# Side-chain swaps in a minibinder for a putative reverse transcriptase domain-containing protein

The target is a putative reverse transcriptase domain-containing protein from Pentapetalae, possibly just one domain of it.

Target sequence: MDPAKVEAITKWPRPTSVTEVRSFLGLAGYYRRFVEGFSRLALPLTKLMRKGKKFVWNEEREKSFEGLKHRLVFAPVLTLPSGSGGF

Starting binder: MSPKIIYIIVALTLIIARARAARRRFERGGASARQLKRDIKALESDVEEMEDEFGDTGEKNEAVADLFLGAYGEIFTAKFILKQYEARQQ

Co-folded model of the target and the binder:
């Protein structure tokens, strides 16, 4: 696996808005078929998406975010969707 | 299963299918980049509507979470393909 891809995923900043969560979940969704249990692990993040709710980052969501990053790094066919030469 | 959860499941399933269809039409040359861009915006709006509907239920549902990930992933893929196309244009 390309070390630059591993670093990019592991250094992905904690989301600070719903828009940033959707962006991260887009990447997660792209790879979900390669990772069992992805949807269950992501559930706390999907519940942040409610209109009219304050953006609250708690321990459950932190664990979800970090767990998803871990699963992405160790996914057997990880390919970042990029036009540059990075895998 | 509540009727609202069933509605959300059906809606997300259709959103996923629409996103795939829009991307495939663009890839085949049957739709312009402008049309794909409009389709993506409409799909994003529809997903946000389902986020509100699901949030109103207060329920935890892994099948719904999987479908949201599916929708987010398909929209992400369409945006990536459009971005690659635009990077190659003059």
């Amino acid at each position: 696996m390309d070390p630059a891809k591993v670093e990019a995923i592991t250094k992905w900043p904690r989301p600070t808005s719903v828009t940033e969560v959707r962006s991260f979940l887009g990447l997660a969704g792209y790879y979900r078929r390669f990772v069992e249990g992805f949807s269950r692990l992501a559930l706390p993040l999907t519940k942040l998406m409610r209109k009219g709710k304050k953006f609250v980052w708690n321990e459950e969501r932190e664990k979800s975010f970090e767990g998803l990053k871990h699963r992405l790094v160790f996914a057997p066919v990880l390919t970042l969707p990029s036009g540059s030469g990075g895998f | 299963m509540s009727p609202k959860i069933i509605y959300i499941i059906v809606a997300l399933t259709l959103i996923i299918a629409r996103a795939r269809a829009a991307r495939r039409r663009f890839e085949r040359g049957g739709a312009s980049a402008r049309q794909l861009k409009r389709d993506i915006k409409a799909l994003e709006s529809d997903v946000e509507e389902m986020e509100d509907e699901f949030g109103d239920t207060g329920e935890k549902n892994e099948a719904v979470a999987d479908l949201f990930l599916g929708a987010y992933g398909e929209i992400f893929t369409a945006k990536f393909i459009l971005k690659q196309y635009e990077a190659r244009q003059q």

All structures and binding effects here are computed best guesses, not measurements.

## Round 1: G58->Y/G70->W/G73->V/Q84->L

Quick question: does G58->Y/G70->W/G73->V/Q84->L make the binder bind better?

Prediction: No, it binds far worse, and no reliable complex emerges. In the starting design, binder G58 grazes target K47, G70 grazes R32, G73 lies against G26, G29 and Y30, and Q84 skims S82 and G83. Glycines may leave room that larger residues fill too tightly, but no single swap can be blamed. The starting design remains the current lead.

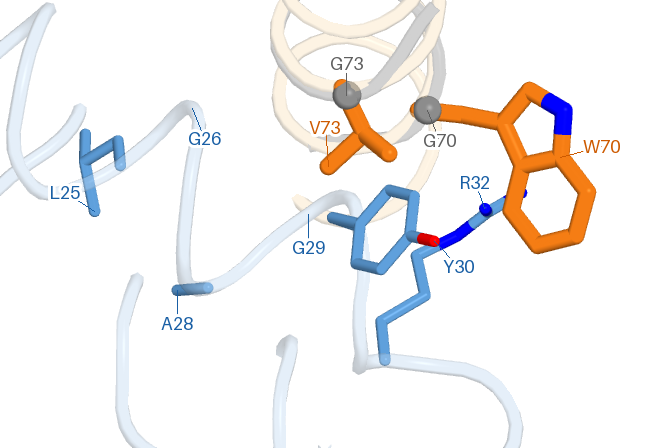
G73->V and G70->W laid onto the earlier pose near target G26, G29, Y30 and R32, with old side chains gray, new ones orange and target residues blue. Throughout, dashed lines are the polar contacts of just the one model drawn; the text follows the consensus of the predictions, so the two can differ.

## Round 2: G55->A

Up, down or flat: binding after G55->A?

Prediction: Flat. Binder G55, in helix 2, only brushes target R50, while alanine rests its methyl group against it. The added contact is apparently too small to matter alone, and the swap is not kept.

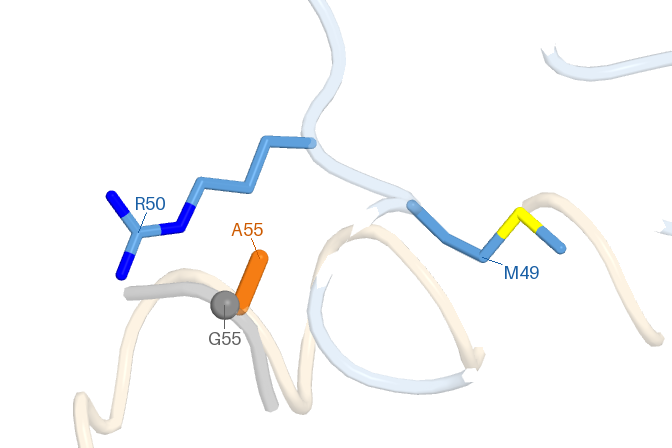
G55->A beside target M49 and R50.

## Round 3: E51->D/A65->Y/L69->F/Q84->K

Should I expect E51->D/A65->Y/L69->F/Q84->K to leave binding intact, or change it?

Prediction: Change it, much for the worse, with no trustworthy pose. Binder E51 forms a salt bridge with target R22 and touches M49, which a shorter aspartate may struggle to reach. On helix 3, A65 meets target S39 and L43, and L69 meets L25, S39 and A42, so aromatic rings could crowd both sites. Q84 is peripheral. All four swaps are dropped.

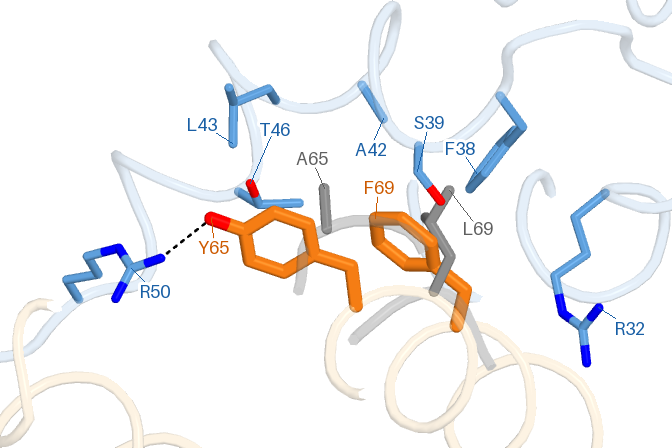
L69->F and A65->Y near target F38, S39, A42, L43 and T46.

## Round 4: E62->L

May I ask whether E62->L weakens the binder's hold?

Prediction: No, the hold is about the same. Glutamate and leucine at this helix 3 position both lie against target R40, suggesting that the negative charge is dispensable here. The current lead is unchanged.

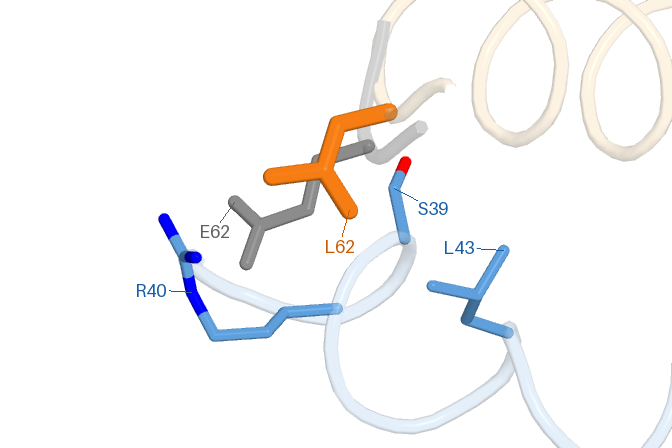
E62->L beside target S39, R40 and L43.

## Round 5: D52->N/L69->F/G73->M/F76->L

Does D52->N/L69->F/G73->M/F76->L improve binding?

Prediction: No, binding falls sharply, and the binder cannot be placed with confidence. Binder D52 hydrogen-bonds to the backbone of target K51, while F76 spreads over G26, L27, Y30 and P81. Leucine offers less surface than that ring, and the swaps at 69 and 73 add bulk facing the target's helices. Any of these could contribute, and none is kept.

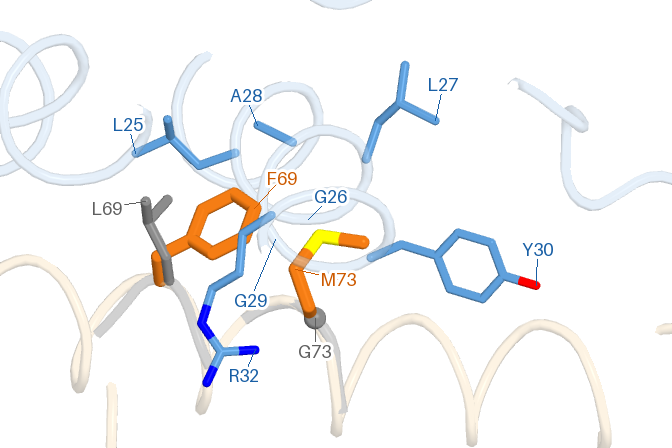
L69->F and G73->M laid onto the earlier pose near target L25, G26, G29 and Y30.

## Round 6: G55->A/D56->S/A65->V

Does binding go up, down or stay flat after G55->A/D56->S/A65->V?

Prediction: Up. Binder V65 keeps alanine's contacts with target S39 and L43 and also reaches T46. A55 again meets R50, and position 56 makes no lasting contact as either residue. Binder K60 now sits near the similarly charged target K47. Since G55->A alone is neutral, a snugger fit from valine is a plausible explanation, though it is not isolated. This becomes the current lead.

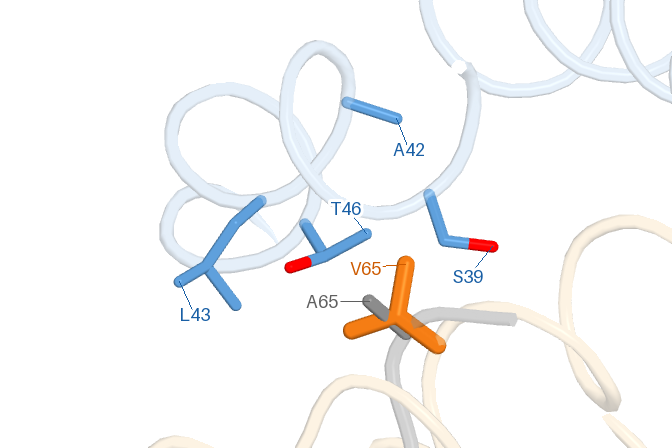
A65->V among target S39, A42, L43 and T46.

## Round 7: E51->K/E62->L/F76->H

Will E51->K/E62->L/F76->H preserve binding, or alter it?

Prediction: Alter it, greatly for the worse, leaving no dependable complex. Lysine at binder position 51 reverses the charge that pairs with target R22. Histidine puts a smaller, more polar ring where F76 covers target G26, L27 and Y30. Leucine also cannot make the salt bridge that E62 forms with target R40 in the current lead, although that swap was harmless earlier. The set is discarded.

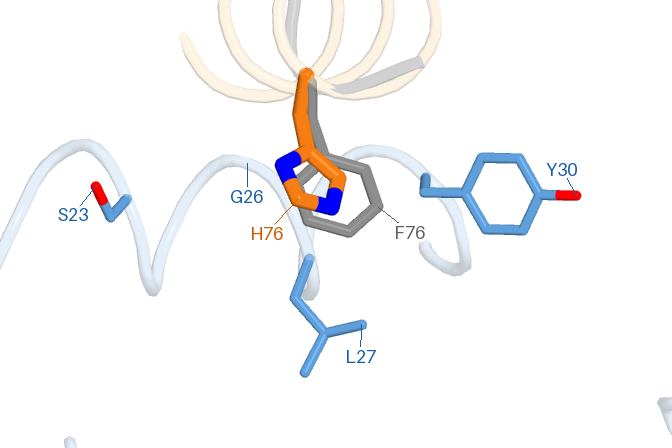
F76->H laid onto the earlier pose near target G26, L27 and Y30.

## Round 8: G70->Q

Does G70->Q loosen the binder's grip?

Prediction: Yes, the grip weakens. Where glycine hardly reaches target R32, glutamine leans on it and forms a hydrogen bond. Farther along helix 3, however, binder T77 loses contact with target Y30. The new side chain may nudge the helix out of position, costing more than the bond earns. G70 stays.

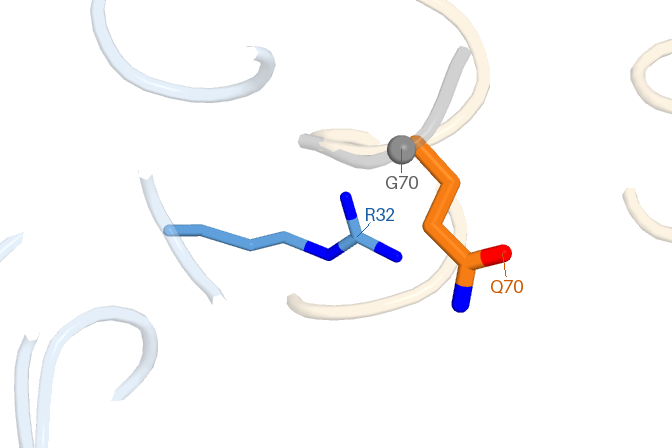
G70->Q beside target R32.

## Round 9: Y72->R

Does Y72->R help the binder bind?

Prediction: Yes, binding goes up. Tyrosine lies against target R22 and L25, whereas arginine retains only R22 and brings positive charges together. That local chemistry does not explain the gain. Elsewhere, binder F54 picks up target L43 and T46, and V65 reaches A42, while D66 loses a hydrogen bond to S39. The binder may be settling into better nonpolar packing. R72 joins the current lead.

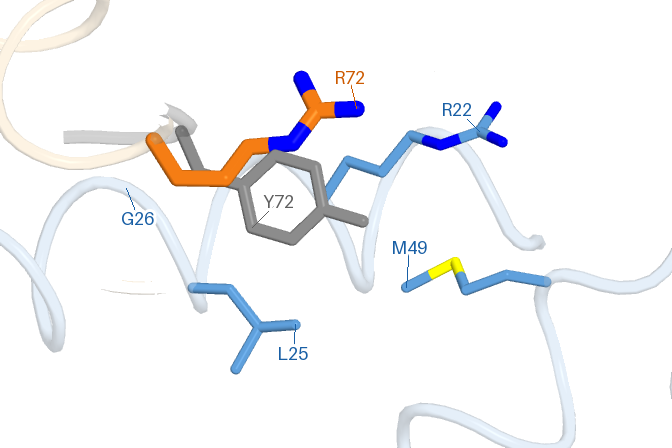
Y72->R near target R22, L25, G26 and M49.

## Round 10: A21->R

Which way does binding move after A21->R: up, down or neither?

Prediction: Neither. This helix 1 position has no persistent contact with the target as alanine or arginine, which fits the lack of effect. A21 is retained.

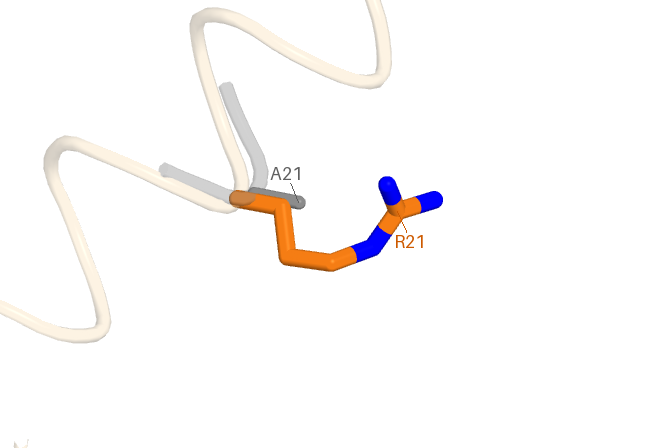
A21->R, with no target residue close enough to be drawn.

## Round 11: T77->V

Should I expect binding to stay as it is after T77->V?

Prediction: No, expect it to get far worse. Binder T77, on helix 3, just skims target Y30. Valine replaces the hydroxyl with a methyl and contacts both Y30 and F87, while binder F54 loses target L43. The helices may be shifting, but these contacts do not account for so large a drop. T77 stays.

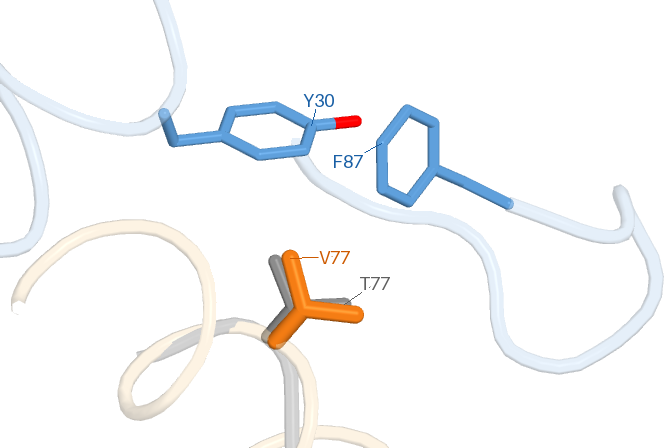
T77->V beside target Y30 and F87.

## Round 12: E59->D/K60->N/A63->R

If you don't mind my asking, does E59->D/K60->N/A63->R reduce the hold?

Prediction: Yes, it is reduced. In the binder's loop, D59 gains a backbone hydrogen bond to target K47 where E59 has no steady contact. N60 keeps lysine's contact with target L43 without the like charge near K47. Position 63 stays off the interface. Binder D66 regains its bond to target S39, while L69 loses touch with it. These mostly appealing changes leave the decline unexplained, and the current lead stands.

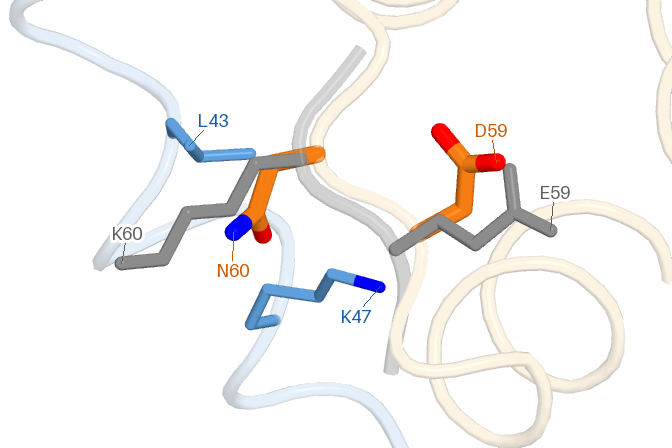
K60->N and E59->D near target L43 and K47.

## Round 13: E49->D/G73->I/F76->L/F80->L

Is binding any better with E49->D/G73->I/F76->L/F80->L?

Prediction: No, it is far worse, with no credible pose. Binder E49 only grazes target K51, but the other swaps reshape a stretch of helix 3. Isoleucine adds bulk facing target G26, G29 and Y30. Leucines replace the F76 ring over G26, L27, Y30 and P81, and the F80 ring on P81 and S82. Crowding and lost aromatic surface may both matter. Nothing carries forward.

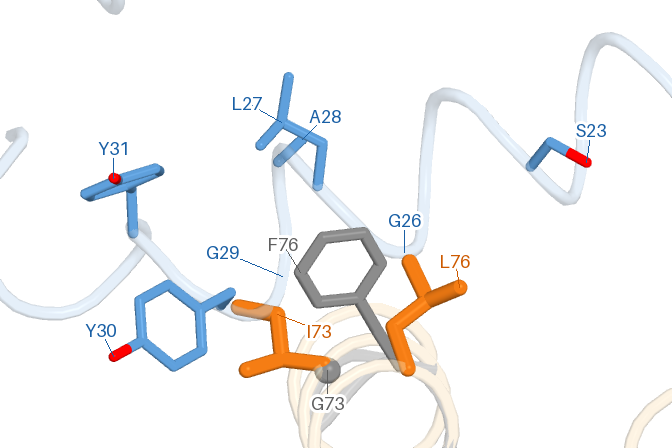
F76->L and G73->I laid onto the earlier pose near target G26, L27, G29 and Y30.

## Round 14: A55->L/K60->S/L69->S/F80->Y

Up, down or level after A55->L/K60->S/L69->S/F80->Y?

Prediction: Steeply down, and the pose becomes uncertain. Binder L69 nestles among target L25, G29, F38 and S39, a largely nonpolar site that small, polar serine would probably fill poorly. The other swaps add bulk by target R50, shorten the side chain on L43 and add a hydroxyl near P81 and S82. Their effects cannot be separated, and all are dropped.

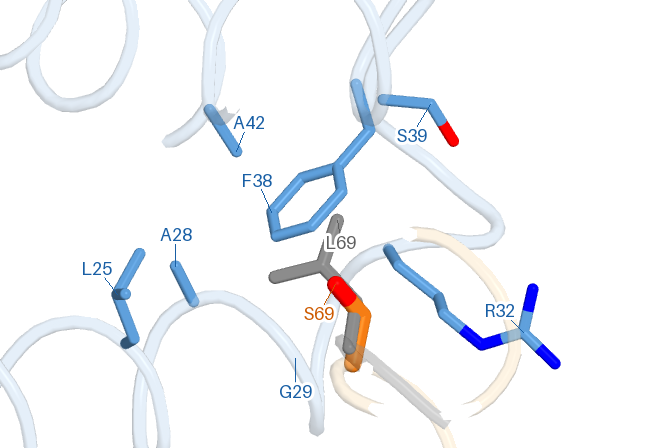
L69->S among target L25, G29, F38, S39 and A42.

## Round 15: A11->S/L43->V/E59->D/E62->L

Should A11->S/L43->V/E59->D/E62->L leave binding intact, or change it?

Prediction: Change it, for the better. Binder L62 spans target S39, R40 and L43, where glutamate meets only R40, and D59 newly brushes target L43. The binder's own positions 11 and 43 make no lasting target contact before or after. Binder R72 gains target L25, while L69 loses S39. Leucine's broader packing may help, but E62->L was neutral alone on the starting design, so the credit stays with the combination. It becomes the current lead.

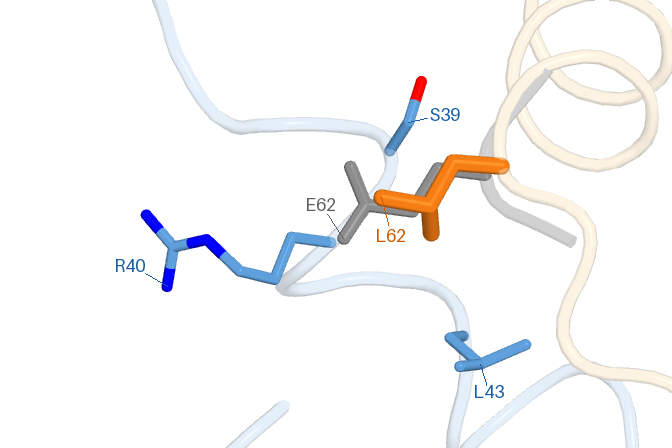
E62->L against target S39, R40 and L43.

## Round 16: F80->N

Does the binder hold on less firmly with F80->N?

Prediction: Yes, the hold weakens. Binder F80 rests on target P81, while asparagine makes no sustained contact. Aromatic rings pair well with proline, and the loss of that pairing likely explains the decline. F80 stays.

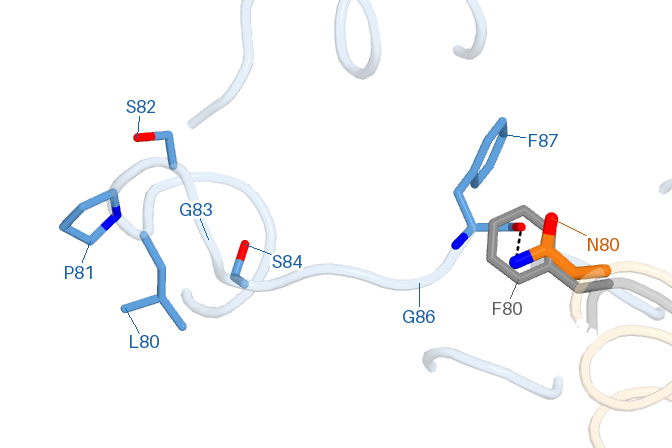
F80->N near target P81, S82 and G83.

## Round 17: R72->Y/F80->K/Q84->E

Does R72->Y/F80->K/Q84->E strengthen binding?

Prediction: No, it binds worse. Tyrosine keeps the contacts with target R22 and L25 and removes the like-charge pairing, but binder F54 loses T46, and V65 loses A42 and L43. Binder K80 leaves target P81 and lies near the positive K5, K60 again approaches K47, and E84 gives up glutamine's faint contact with G83. The result agrees with the earlier single swaps at 72 and 80, without apportioning blame. The current lead stands.

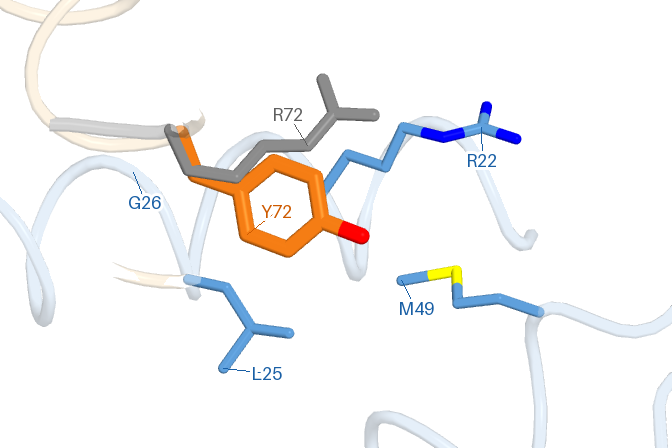
R72->Y near target R22, L25, G26 and M49.

## The resulting design

The best design overall comes from round 15 and carries A11->S/L43->V/G55->A/D56->S/E59->D/E62->L/A65->V/Y72->R. It is predicted to bind far better than the start, with a confidently modelled interface.

Final binder: MSPKIIYIIVSLTLIIARARAARRRFERGGASARQLKRDIKAVESDVEEMEDEFASTGDKNLAVVDLFLGARGEIFTAKFILKQYEARQQ

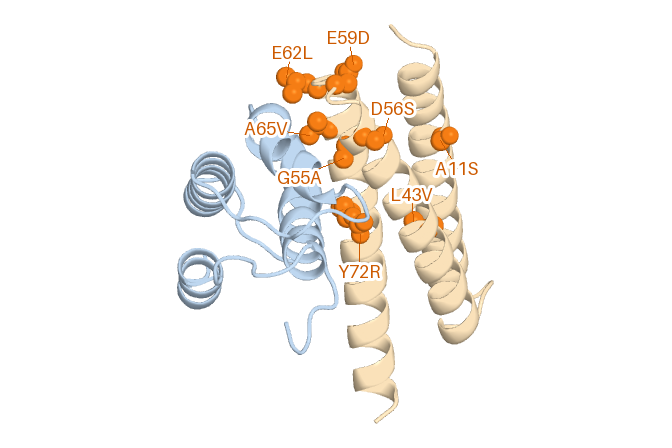
The whole final complex, with the target pale blue, the binder pale orange and side chains that differ from the start as orange spheres.

## What this target wants from a binder

The predictions favor medium-sized nonpolar side chains along binder helix 3: L62 on target S39, R40 and L43, V65 on S39, A42, L43 and T46, and L69 on L25, G29, F38 and A42. Beyond them, they favor aromatic rings, with F76 over target G26, L27, Y30 and P81, and F80 on P81. Arginine does better than tyrosine at 72, despite the neighboring target R22.

Acidic residues supply the modelled polar anchors: binder E48 and E51 pair with target R22, D66 with R32, and D52 with the K51 backbone. Binder F54, A55 and K60 add packing on target T46, R50 and L43, respectively.

The predictions argue against glutamine at 70, valine at 77 and polar replacements for F80. Enlarging G73 or replacing E51, L69 or F76 also looks risky, though those swaps appear only in combinations. An added contact is not enough by itself: the favored changes seem to be those that keep the rest of the binder well seated.